# A minibinder interface with a Burkholderia phage tail assembly protein

The starting design is a helical minibinder of 63 residues, modelled against a phage tail assembly protein from Burkholderia. The target sequence may represent a single domain of that protein.

Target sequence: MTDHDNTAPAAPEHPETLTLVLRKPIQMKGDTVAYSQLELREPTVDELDRSLKAGDTSLANNAALIAFITGIPVQAVRNLGKRDFEEAVTYLQGF

Starting design: SRRREIYRRMRREVIEARRRRGQPVSPAQERIILAWSDENAEEMARLELGEDYYLIFGRPLRR

Folding the sequences together gives this model.
């Protein structure tokens, strides 16, 4: 009996853009609008530089980067669930 | 009011700064930015504009 399916499939190429559907929508305080997805793309060097200056932790910097790319305010981005936040960060790091 | 106009300007200046950097702001992103609360607009303008924030709005920091 020989094994089948023992070679991992090739990973798909990193997409130029990603629409990340959130497990839990995020909402800004004082606003009735909720966000159910993130529209992500490759960050510019300027966005990366500004995100590295945004705070004192990698979490704060990554939240700012997501906010710069999506237009969603950083306070709302901080309300992302951990799994959604980490998926967004992983995608953005793959460029 | 003057306060409301300042916050509207903060939202617009963020959009214009992104366009000056050669980054098109999609209609969906523009709607998101224009819908920021006043508190979020000020925070995001400080983050997005960096040093240009004070040049544009002319408010010195209190020490």
């Amino acid at each position: 009996m020989t094994d089948h399916d023992n070679t991992a499939p090739a990973a798909p190429e990193h997409p130029e853009t990603l629409t990340l559907v959130l497990r839990k929508p995020i909402q800004m305080k004082g606003d009735t609008v909720a966000y159910s997805q993130l529209e992500l793309r490759e960050p510019t060097v300027d966005e990366l530089d500004r995100s590295l200056k945004a705070g004192d932790t990698s979490l704060a910097n990554n939240a700012a980067l997501i906010a710069f790319i999506t237009g969603i305010p950083v306070q709302a981005v901080r309300n992302l669930g951990k799994r959604d936040f980490e998926e967004a960060v992983t995608y953005l790091q793959g460029f | 009011s003057r306060r409301r106009e300042i916050y509207r300007r903060m939202r617009r200046e963020v959009i214009e700064a992104r366009r000056r950097r050669g980054q098109p702001v999609s209609p969906a992103q523009e709607r998101i930015i224009l819908a920021w609360s006043d508190e979020n607009a000020e925070e995001m303008a400080r983050l997005e504009l960096g040093e240009d924030y004070y040049l544009i709005f002319g408010r010195p920091l209190r020490r």

Binder helix 1 faces a charged patch, where R18 and R21 form salt bridges with target E47 and D46 but also lie near target R41 and R50. Helix 2 and the following loop meet the target's backbone at I69 and G71, while helix 3 covers a nonpolar surface around target F68, P73 and V74.

All structures and effects here come from comparing computed predictions, and none is measured. Each round makes one or more swaps in the parent, the best design so far.

## Helix 1, the loops and the nonpolar surface

In round 1, the binder with Q23A is predicted to outbind the parent. Q23, in the loop after helix 1, hydrogen bonds to target T44, whereas alanine only grazes target R41, T44 and E47. Elsewhere, binder R18 gains a hydrogen bond to the backbone of target A67, and binder M44 reaches target F68. The smaller side chain may let the rest of the interface settle more closely. Q23A is carried forward.

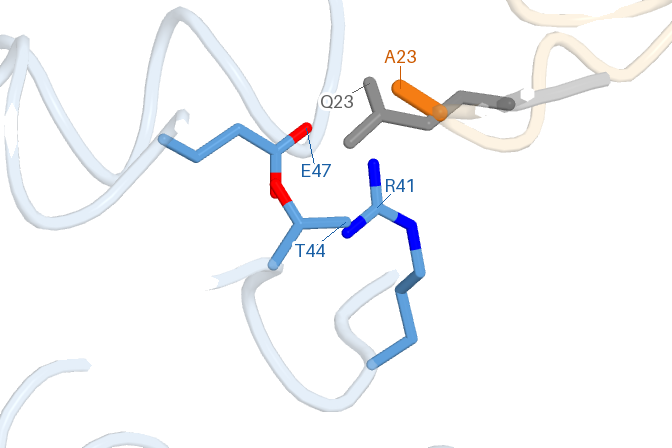
Q23A beside target R41, T44 and E47, with the old side chain in gray, the new one in orange and target residues in blue. Only one of the repeated predictions is pictured each time, with dashes for its possible hydrogen bonds; the text follows the consensus of the predictions, so the two can differ.

Round 2 pairs R21S with L47F and gives a worse predicted binder. In the parent, R21 of helix 1 pairs with target D46, and L47 of helix 3 rests against target A54, F68 and V74. The variant cannot be placed reliably. Serine cannot keep the salt bridge and phenylalanine may crowd the leucine's site, but the two effects are not separated. The parent stands.

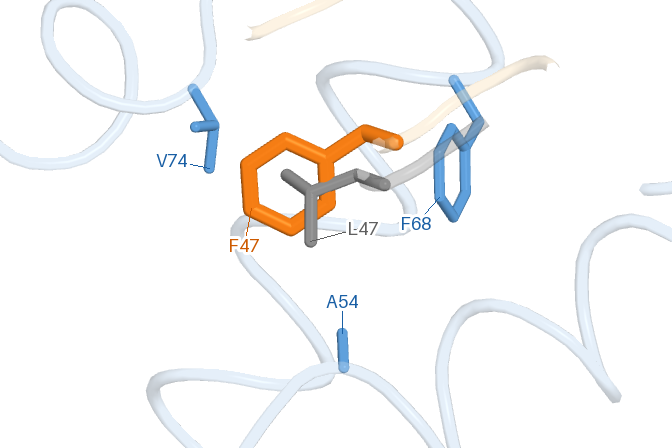
L47F with target A54, F68 and V74.

With R21K and W36F, the round 3 design is expected to bind far less avidly than the parent. Binder W36, in the loop after helix 2, lies against target G71 and P73 and hydrogen bonds to the G71 backbone. Phenylalanine lacks the indole NH, while lysine keeps the charge at position 21 with a different geometry. The lost donor is a plausible cause, although neither swap is isolated and the variant has no dependable pose. Both are dropped.

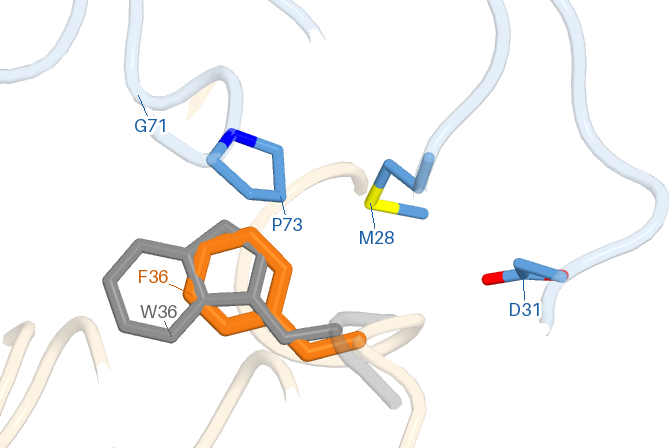
W36F with target M28, D31, G71 and P73.

M44Y, in round 4, seems to hurt predicted binding severely. The parent's methionine extends from helix 3 among target A67, F68, P73 and V74. A flexible, nonpolar chain can adapt to such a site, whereas a rigid ring bearing a hydroxyl probably cannot. No convincing complex emerges, and methionine stays.

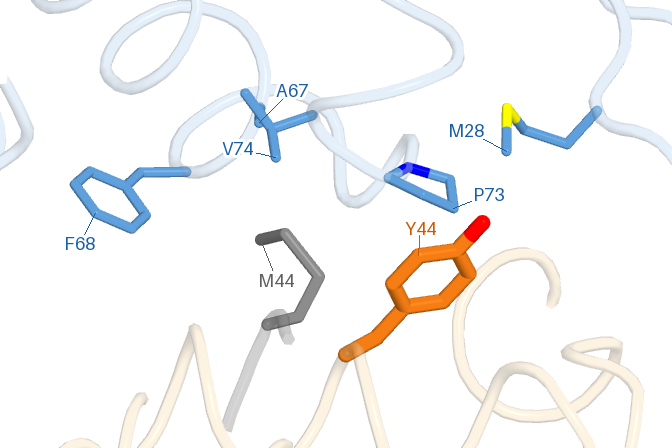
M44Y among target M28, A67, F68, P73 and V74.

## Helix 2 and the adjoining loop

In round 5, there is reason to expect that I33A makes binding much weaker. I33, on helix 2, makes only glancing contact with target G71, so its contacts do not explain why the variant loses a defined pose. The isoleucine may instead support the binder's own fold. It is retained.

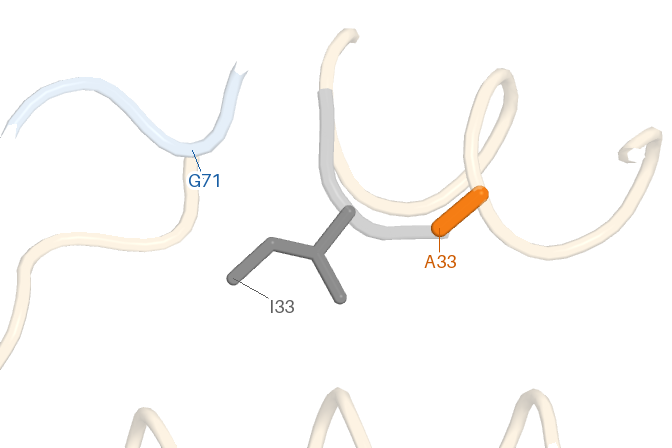
I33A beside target G71.

The round 6 binder, with I33R, S37N and L49V, is predicted to underperform the parent by a wide margin. All three original residues are peripheral: I33 skims target G71, loop residue S37 skims target D31, and L49 of helix 3 skims target R50. The variant's placement is uncertain. Losing I33 could matter again, and valine suits a helix less well than leucine, but no single swap can be blamed. None is kept.

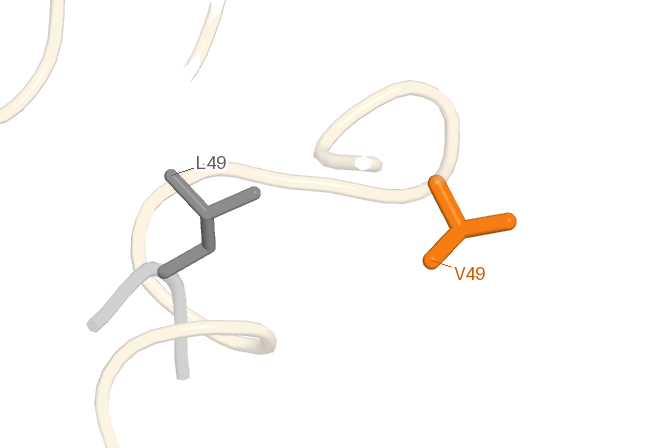
L49V, with the variant laid onto the parent's pose and no target residue near enough to draw.

Round 7 tests S37Y alone and yields a far worse predicted binder. The loop serine only brushes target D31, and the tyrosine variant finds no reliable pose. So light a contact offers little explanation. One possibility is that the loop needs a small residue to hold its shape beside binder W36. Serine stays.

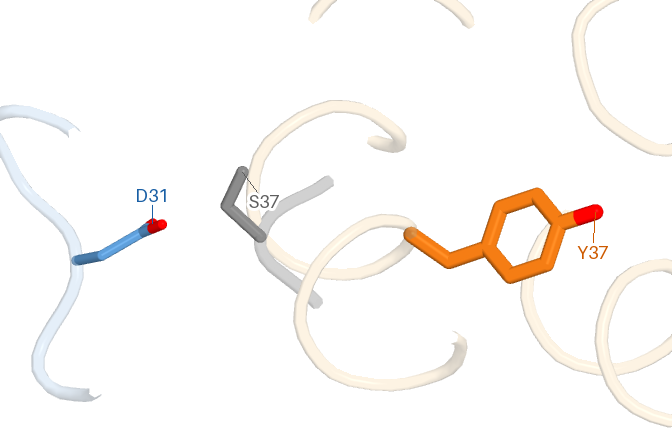
S37Y near target D31, with the variant laid onto the parent's pose.

## Around the target's I69 to Q75 segment

In round 8, the binder with E43H, Y53F and I56L is expected to bind more avidly than the parent. On helix 3, E43 touches target V74 and hydrogen bonds to target Q75, whereas histidine simply rests against Q75. Binder M44 also loses contact with target A67 and F68. Positions 53 and 56, on helix 4, have no persistent target contact before or after. These contacts do not account for the gain, and all three swaps are carried forward together.

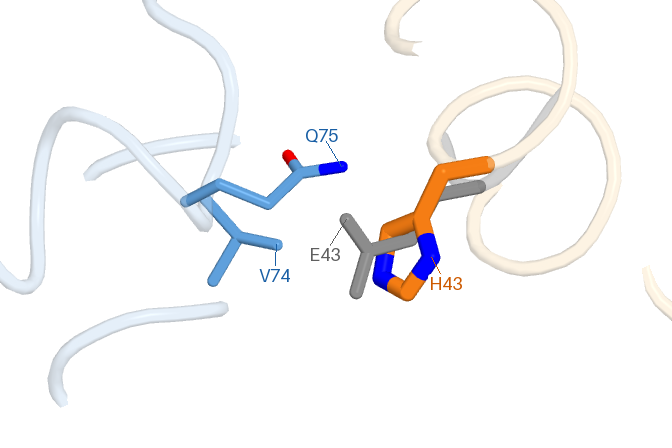
E43H with target V74 and Q75.

Round 9 combines N40Y and E48A, which seem to hurt modelled binding greatly. Both sit on helix 3, where N40 contacts target M28 and P73, and E48 forms a salt bridge with target R50 while leaning on target F68. Tyrosine may be too bulky, and alanine removes both the charge and most of the side chain. Either could explain the lack of a well-defined complex. The parent is unchanged.

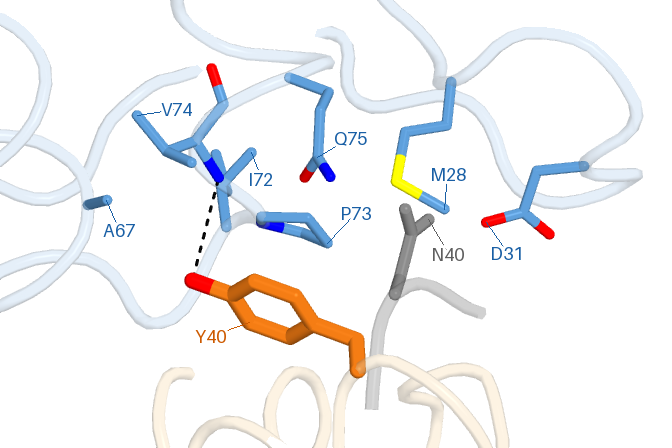
N40Y with surrounding target residues, including M28, D31, P73 and Q75.

In round 10, there is reason to expect that Q29H with N40D makes binding much stronger. On helix 2, histidine keeps the glutamine's hydrogen bond to the backbone of target I69, adds another to that of G71, and lies along target I69, T70 and G71. Binder D40 keeps contact with target P73 but leaves M28.

Elsewhere, binder R18 gives up its bond to target A67 and again sits by target E47 and R41, while binder E48 loses its salt bridge with target R50. The ring's fit against the backbone is an attractive explanation, though its share cannot be separated from that of the aspartate. Both swaps enter the parent.

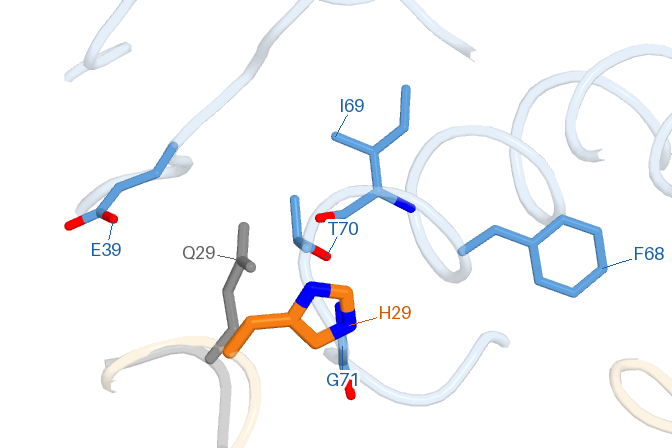
Q29H with target E39, F68, I69, T70 and G71.

The binder with E39D and D40M, in round 11, is predicted to fall far short of the parent. Binder E39 forms a salt bridge with target K29, whereas the shorter aspartate holds no lasting contact. Methionine at position 40 touches target M28 and Q75 as well as P73, and the binder shifts on the target. Lost reach, added bulk or both may be responsible. Neither swap is kept.

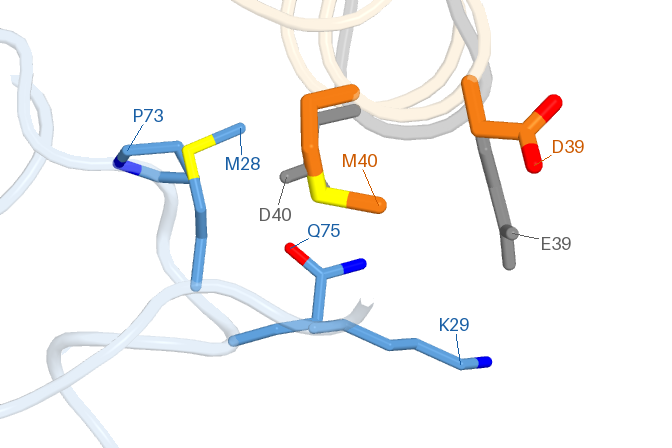
E39D and D40M with target M28, K29, P73 and Q75.

## The charged patch and the surface around target G71

Round 12 introduces R18Q and gives a better predicted binder. On helix 1, arginine pairs with target E47 and hydrogen bonds to the backbone of target F68, but it also sits close to the positive target R41. Glutamine only grazes F68. Meanwhile, binder I33 settles against target G71, and binder E48 trades a backbone hydrogen bond to target R50 for a salt bridge. Relief of charge repulsion may outweigh the lost bonds. R18Q is carried forward.

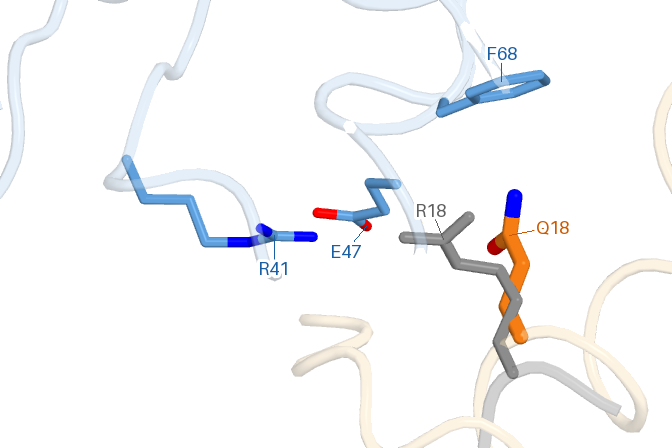
R18Q with target R41, E47 and F68.

With I32N, the round 13 design is expected to bind less avidly than the parent. I32, on helix 2, lies against target Y35, G71 and I72. Asparagine keeps Y35 and G71 and hydrogen bonds to the backbone of target T70, but loses I72. Binder H29 and E48 also gain hydrogen bonds, although E48 leaves target F68. The new polar contacts apparently do not repay the lost nonpolar packing, and isoleucine stays.

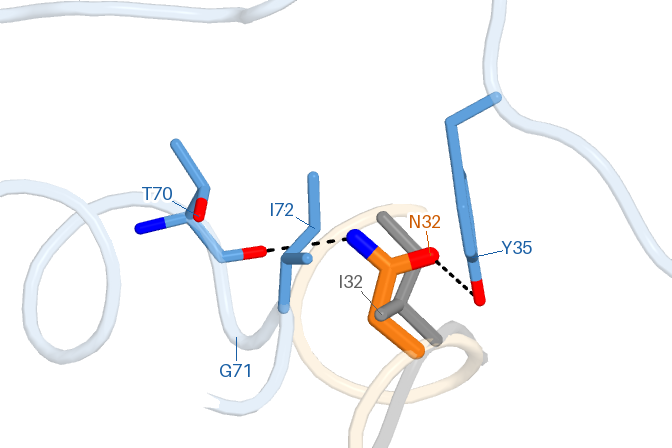
I32N with target Y35, T70, G71 and I72.

I33L, in round 14, seems to hurt predicted binding. Isoleucine now sits firmly against target G71, which leucine hardly reaches. Binder P24 and E48 gain backbone hydrogen bonds to target R41 and R50, without making up the difference. Since the two side chains are isomers, this result and that of I33A suggest that the branching shape matters as well as size. The parent stands.

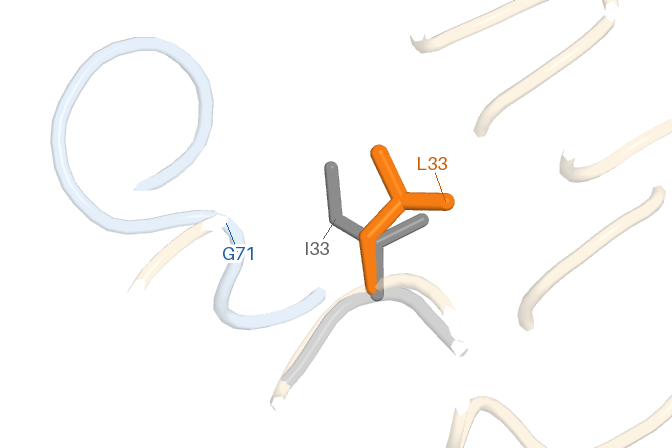
I33L beside target G71.

In round 15, there is reason to expect that P24I makes binding weaker. The proline, in the loop before helix 2, rests against target R41. Isoleucine makes a backbone hydrogen bond to R41 instead, but binder H29 and I33 both lose their packing against target G71. Proline's rigidity may help position helix 2, and it is retained.

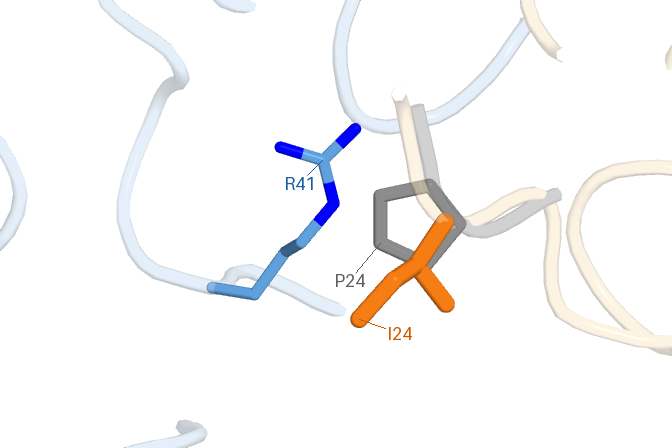
P24I beside target R41.

In round 16, the binder with Q18L is predicted to underperform the parent severely. The glutamine's faint contact with target F68 disappears, and binder I33 loses its hold on target G71. These small changes explain the size of the drop poorly. Taken with R18Q, the result suggests that this helix 1 position, next to charged target residues, suits a neutral polar side chain better than a positive or nonpolar one. Glutamine stays.

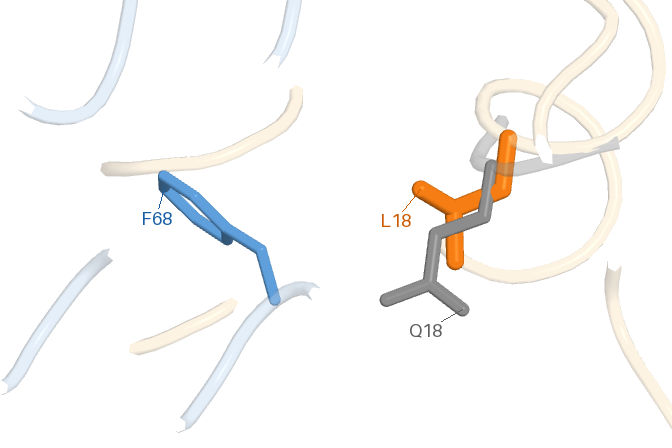
Q18L beside target F68.

## The interface as a whole

The best design is the one from round 12, carrying R18Q, Q23A, Q29H, N40D, E43H, Y53F and I56L. It is predicted to bind far better than the starting design, and its interface is modelled with confidence.

Final design: SRRREIYRRMRREVIEAQRRRGAPVSPAHERIILAWSDEDAEHMARLELGEDFYLLFGRPLRR

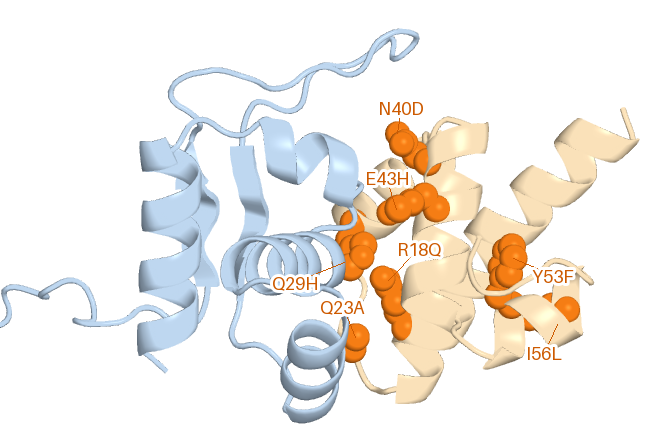
The final complex, with the target in pale blue, the binder in pale orange and side chains that differ from the start as orange spheres.

The predictions favor a binder that follows the target's I69 to P73 stretch closely. Binder H29 and W36 supply rings that also hydrogen bond to the backbone, although neither position is tested alone. Isoleucine is preferred to asparagine at binder position 32, and to both alanine and leucine at 33. In the binder's loops, the predictions favor a small alanine at 23, a rigid proline at 24 and a small serine at 37.

On helix 3, the preferred design covers target A54, F68, P73 and V74 with the aliphatic M44 and L47, while its polar D40 and H43 meet target Q75. Tyrosine is disfavored at binder position 44. Larger residues at 40 and 47 also accompany predicted losses, though only in combined swaps.

At the charged patch, the favored arrangement keeps binder R21 paired with target D46 and binder E48 with target R50, and places a neutral, polar glutamine at binder position 18. The predictions argue against a positive charge beside target R41, against leucine at position 18, and against giving up close packing around target G71 and I72 for extra hydrogen bonds.